# Fitting a minibinder to a MarR-type domain

The surface covered by this minibinder was a largely hydrophobic patch on an HTH marR-type domain-containing protein: two helices, the loop between them, and a neighboring proline and tyrosine. The 73-residue binder met it with two helices of its own. All structures and binding outcomes here were computed, not measured in an assay.

Target sequence: MRPVVSWMTKSDDAILEFLAHHGIALPPTAIAFNVENVSRPTIDRRLPKLEEAGLVKRYEDPQGYTEITDRGRDYLAGELDADDLEDVGDE

Starting binder: ETEKEATLRFLREPYGELLKRMIIKNAGISSFSEANVDDPDFMRKMYDFFMEVFGGQFPDVSKEEFQEVLRSL

A model of the two together, with the target as the first chain:
């Protein structure tokens, strides 16, 4: 069961689920186009937080391309402890 | 295999499934089989859309090369 993490949002779940489904590095424009009800500004706000938590990896070449990490897949599968995730997001 | 051939192969796999899905949504069609990839107006619109989204990763892909990729999907 996926942990409940106080700083995470429904948008985070939707972004991670989309990235996990395709398993490739994608630009923010592709993420925004494909993730229903999540705006481009929201994508821009959430990706850095997800990266800080280690749930996605963001590339510099091409800049901004993002893919899910193994830790992000573990979060979706309910294999992470909420306490491990709470410490990152509060800072 | 040349760099161009590798690029086009990469567009077919792993990006091909996502490309089909995005084209279906952008064109407002029911399935990729409805994509008229031989129609110049359709190809112009889809190529402009492709370059808007992926042009940073695939700047050297021409419209004709993109058309060939779509035909292979």
């Amino acid at each position: 069961m996926r942990p409940v993490v106080s700083w995470m949002t429904k948008s985070d779940d939707a972004i991670l689920e989309f990235l996990a489904h395709h398993g490739i590095a994608l630009p923010p424009t592709a993420i925004a186009f494909n993730v229903e009800n999540v705006s481009r500004p929201t994508i821009d706000r959430r990706l850095p937080k997800l990266e800080e938590a280690g749930l996605v990896k963001r590339y510099e070449d091409p800049q901004g391309y993002t893919e899910i990490t193994d830790r992000g897949r573990d979060y979706l599968a309910g294999e992470l402890d909420a306490d491990d995730l709470e410490d990152v997001g509060d800072e | 295999e040349t760099e161009k051939e590798a690029t086009l192969r990469f567009l077919r796999e792993p990006y091909g499934e996502l490309l089909k899905r995005m084209i279906i949504k952008n064109a407002g069609i029911s399935s990729f089989s409805e994509a008229n990839v031989d129609d110049p107006d359709f190809m112009r619109k889809m190529y402009d859309f492709f370059m808007e989204v992926f042009g940073g990763q695939f700047p050297d892909v021409s419209k004709e090369e993109f058309q060939e990729v779509l035909r292979s999907l």

Each design was compared with its parent sequence, the best one up to that point.

## 1. M22W

Binder M22, in the first helix, rested against target A30 and F33. With tryptophan there, the design was probably a much worse binder. No reliable bound arrangement emerged, suggesting that the double ring was too bulky to sit against this target helix.

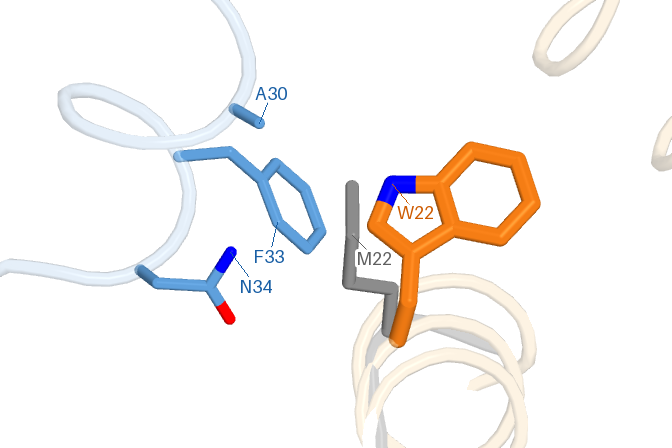
M22W overlaid on the parent pose, with the old side chain gray, the new one orange, and target A30, F33 and N34 blue. Throughout, dashed lines are the polar contacts of just the one model drawn; a bond that most other predictions lack is treated as absent in the text.

## 2. F54Y

In the binder's second helix, F54 nestled against target L26, P27 and A30. Once F54Y was made, the predicted interaction was severely undermined. The binder could not be placed with confidence. Tyrosine adds only a hydroxyl, but burying that polar group among nonpolar residues was probably costly.

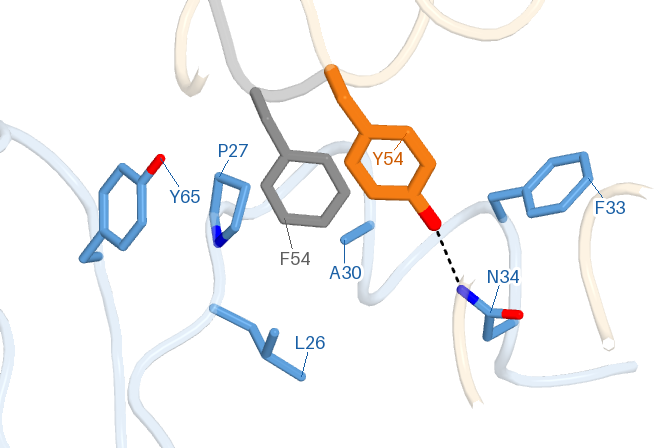
F54Y among target L26, P27, A30, F33, N34 and Y65.

## 3. P14R

Binder P14, in the first helix, touched I24 in the target's loop. P14R brought a large gain in predicted affinity and became the parent sequence. Arginine kept that contact and hydrogen-bonded to the backbone of target G23, while binder M22 also reached target N34. The benefit may have come mainly from removing proline, which constrains the backbone.

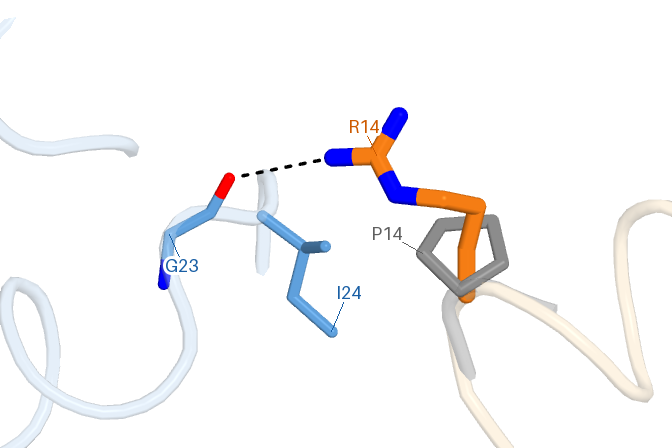
P14R beside target G23 and I24.

## 4. K25F

Binder K25, in the first helix, lay against target F33 and hydrogen-bonded to its backbone. Under K25F, modelled binding was far worse. No dependable complex was found. Phenylalanine offers a nonpolar surface but cannot donate lysine's hydrogen bond, a likely reason for the loss.

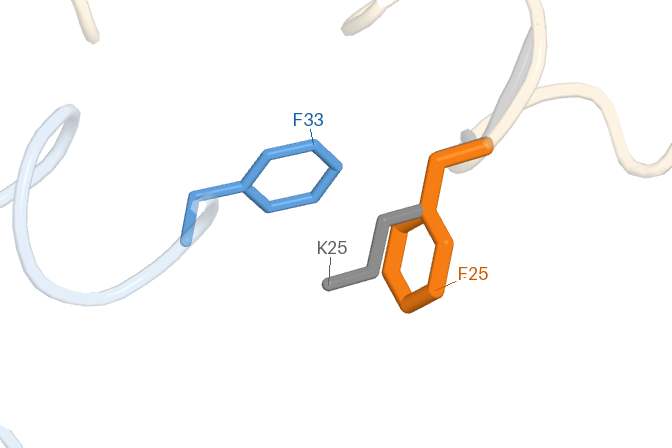
K25F overlaid on the parent pose beside target F33.

## 5. K25I

Isoleucine replaced the same binder lysine next to target F33. The result was probably a far weaker binder, and its position on the target was uncertain. As with phenylalanine, hydrophobic bulk apparently could not stand in for a long, flexible chain with a charged tip.

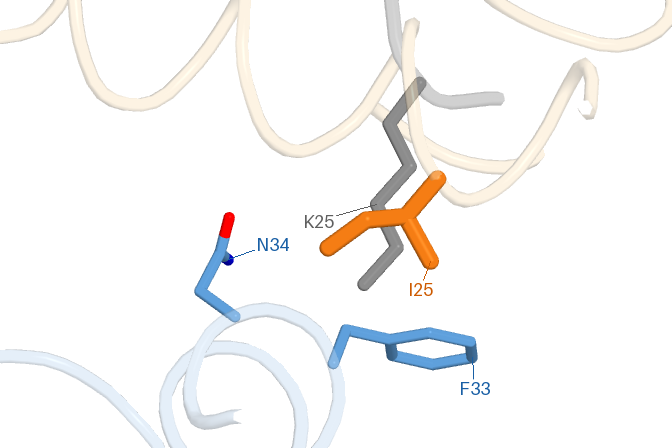
K25I near target F33 and N34.

## 6. N26H+V53S

Binder N26, in the first helix, only grazed target F33, while V53, in the second, sat against target A30. With both mutations made, the computed interaction weakened sharply. Binder H26 remained marginal, and S53 merely brushed target P27, T29 and Y65. Losing valine's nonpolar contact was a plausible cause, though neither mutation was tried alone.

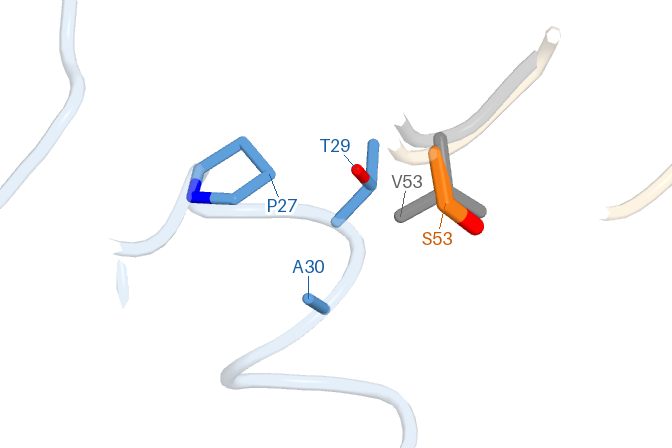
V53S with target P27, T29 and A30.

## 7. Y15E

Binder Y15, in the first helix, covered target I24 and L26 and hydrogen-bonded to the backbone of target A25. Y15E caused a large loss of predicted affinity. No convincing pose remained, probably because glutamate removed the aromatic ring and put a charge beside a hydrophobic loop.

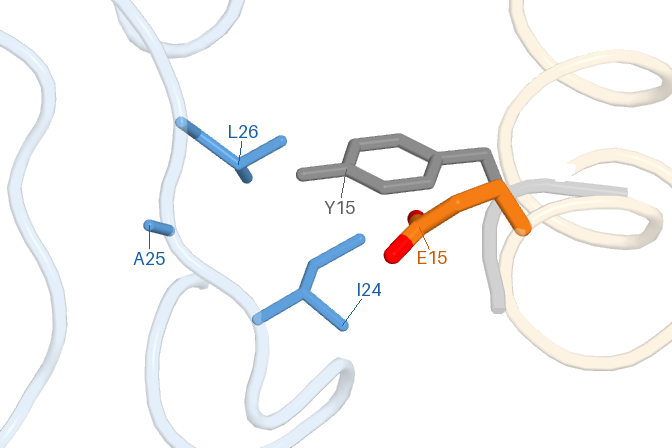
Y15E overlaid on the parent pose at target I24, A25 and L26.

## 8. L18W

Binder L18, in the first helix, fitted among target F18, H22 and L26. Under L18W, binding was expected to be much poorer. The design had no trustworthy placement, suggesting that a space suited to leucine could not accommodate tryptophan.

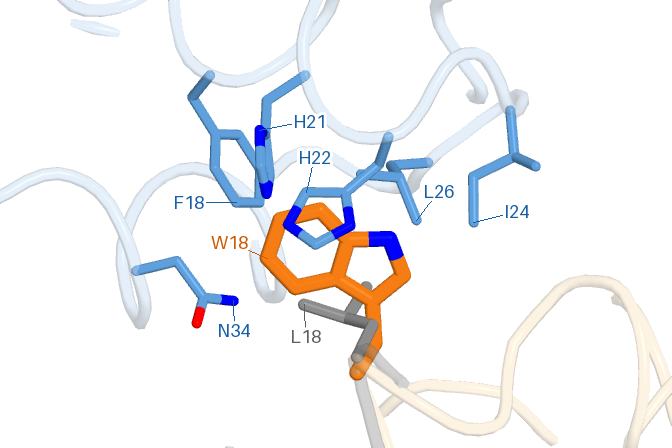
L18W overlaid on the parent pose among target residues including F18, H22 and L26.

## 9. E17D+Q57E

Binder E17, in the first helix, skimmed target H21 and H22, while Q57, in the second, leaned on target Y65. The pair of mutations probably made a far worse binder. Binder D17 had no steady contact, E57 lay against target P62 and Y65, and binder M22 lost target N34. A charge against those two rings may have been unfavorable, but the mutations' effects could not be separated.

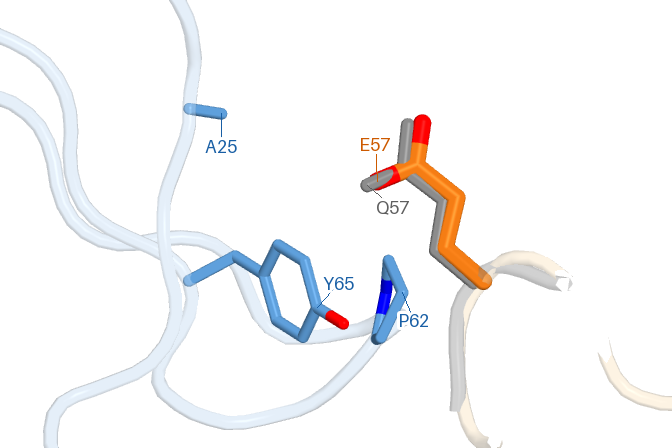
Q57E near target A25, P62 and Y65.

## 10. R21D+N26K

In the binder's first helix, R21 hydrogen-bonded to target H22, and N26 lightly touched target F33. Once R21D+N26K was made, the predicted interaction strengthened, and both mutations joined P14R in the parent sequence. Binder D21 scarcely reached target H22, and K26 stayed at the fringe of target F33. The contacts did not explain the gain, and neither mutation could be credited alone.

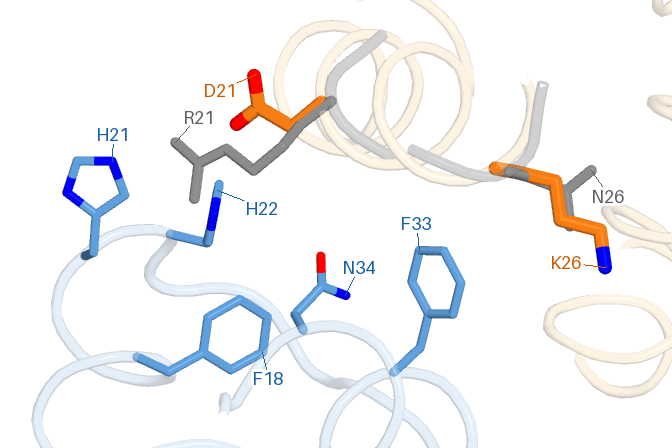
R21D+N26K with target F18, H21, H22, F33 and N34.

## 11. F54L

Binder F54 still spanned target L26, P27 and A30. With F54L, predicted affinity fell steeply. Leucine retained only P27, and binder M22 lost target A30, although the backbone of binder Q57 gained a hydrogen bond to target Y65. Together with F54Y, this suggested a need for a broad, wholly nonpolar ring.

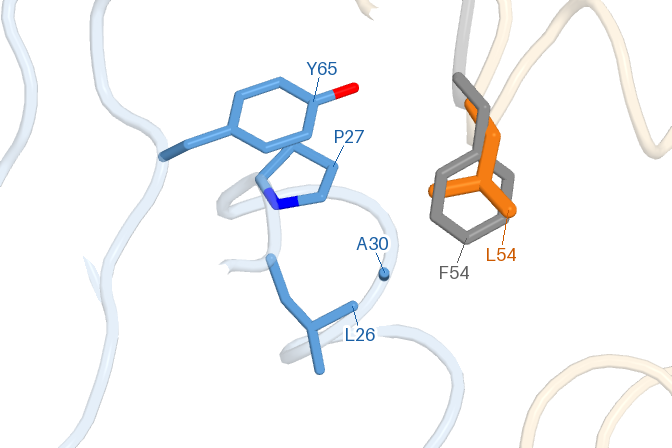
F54L beside target L26, P27, A30 and Y65.

## 12. M22L+F54L

Binder M22 contacted target A30, F33 and N34, while F54 covered target L26, P27 and A30. With leucine at both positions, modelled binding was much worse. No reliable complex emerged. F54L had been damaging by itself, so the effect of M22L remained unclear.

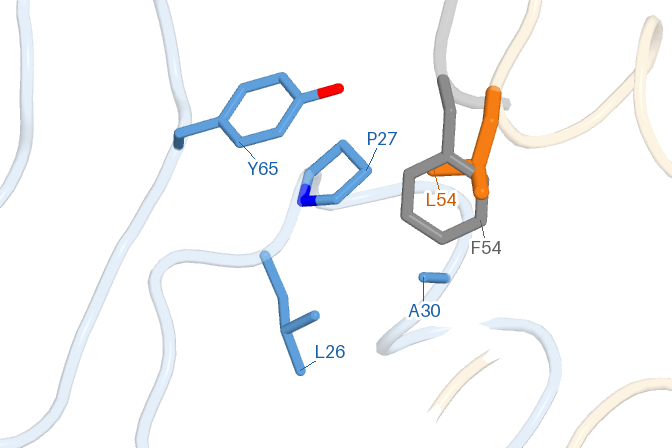
The F54L half of the pair, with target L26, P27, A30 and Y65.

## 13. Q57M

In this parent sequence, binder Q57 rested on target P62 and Y65. Q57M probably made a better binder and was carried forward. Methionine kept both contacts, and its backbone hydrogen-bonded to target Y65. A flexible, nonpolar chain likely suited these rings better than polar glutamine or charged glutamate.

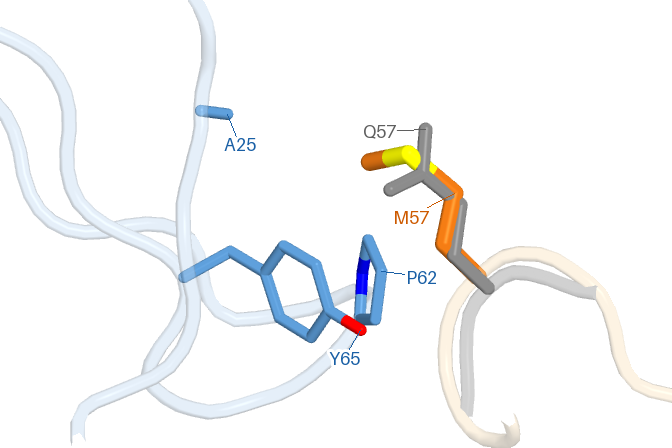
Q57M near target A25, P62 and Y65.

## 14. R14D

Binder R14 touched target I24 and hydrogen-bonded to the backbone of target G23. After R14D, the predicted interaction was roughly preserved, and the parent sequence stayed unchanged. Aspartate lost the hydrogen bond and only grazed I24, implying that arginine's charge and contacts mattered little.

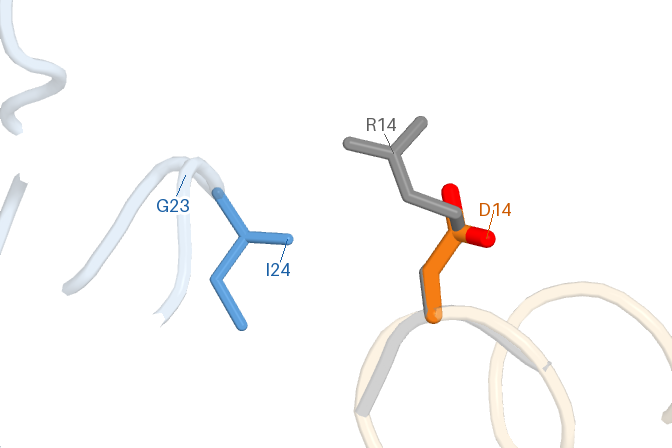
R14D beside target G23 and I24.

## 15. D21P+F49A

Binder D21 hardly touched target H22, while F49, in the second helix, pressed against target F33. This design showed a large drop in predicted affinity and could not be positioned confidently. Proline may have disrupted the first helix, alanine may have left a gap beside target F33, or both.

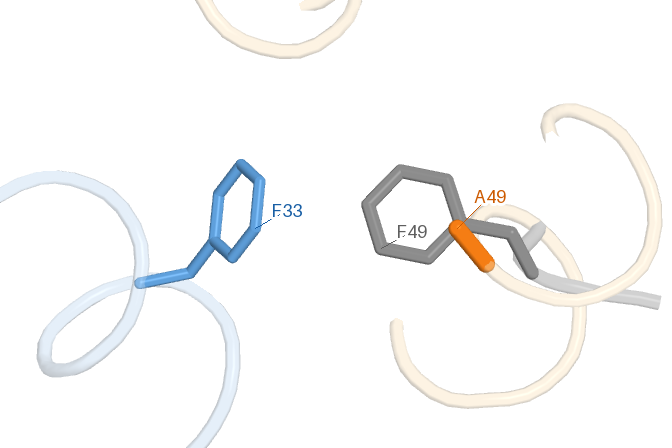
F49A next to target F33.

## 16. R14Q

Glutamine replaced binder R14, which contacted target G23 and I24. Under R14Q, computed binding was essentially unaffected, and arginine was retained. Glutamine merely brushed I24, without the hydrogen bond. Positive, negative and neutral side chains had now performed alike, supporting the idea that the earlier gain came from removing proline.

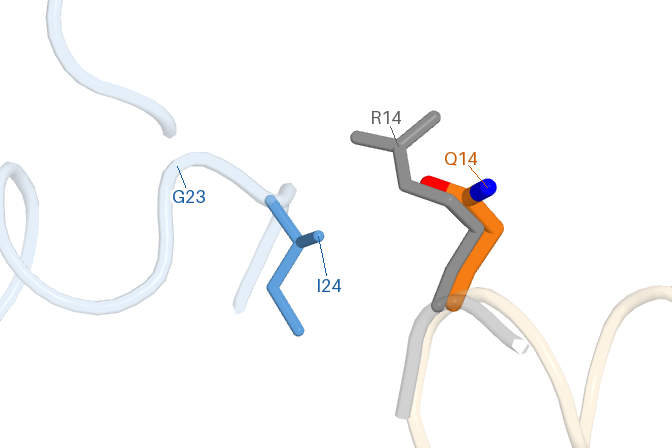
R14Q beside target G23 and I24.

## What this target wants from a binder

The best was design 13, carrying P14R+R21D+N26K+Q57M. It was predicted to bind far better than the start, with a confidently modelled interface.

Final binder: ETEKEATLRFLRERYGELLKDMIIKKAGISSFSEANVDDPDFMRKMYDFFMEVFGGMFPDVSKEEFQEVLRSL

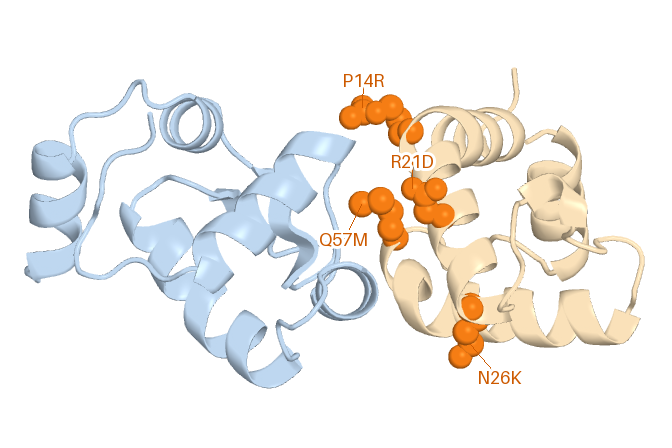
The final complex, with the target pale blue, the binder pale orange, and side chains that differ from the start as orange spheres.

On the binder's first helix, the predictions favored Y15 for covering the target's I24–L26 loop and bonding to its backbone, and medium-sized hydrophobic residues, L18 and M22, against the target's helices. They also favored K25, which in the final complex contacted target F33, bonded to its backbone and formed a salt bridge with target E36. Binder position 14 accepted arginine, aspartate or glutamine.

On the second helix, they favored phenylalanine at 54, over target L26, P27 and A30, and methionine at 57, against target P62 and Y65. Binder F49 and V53 added nonpolar contacts with target F33 and A30, respectively, though their importance was inferred only from paired mutations. Binder D21 and K26 were likewise favored only as a pair.

The predictions argued against giving the binder proline at 14, glutamate at 15, tryptophan at 18 or 22, a hydrophobic replacement at 25, or even tyrosine or leucine at 54.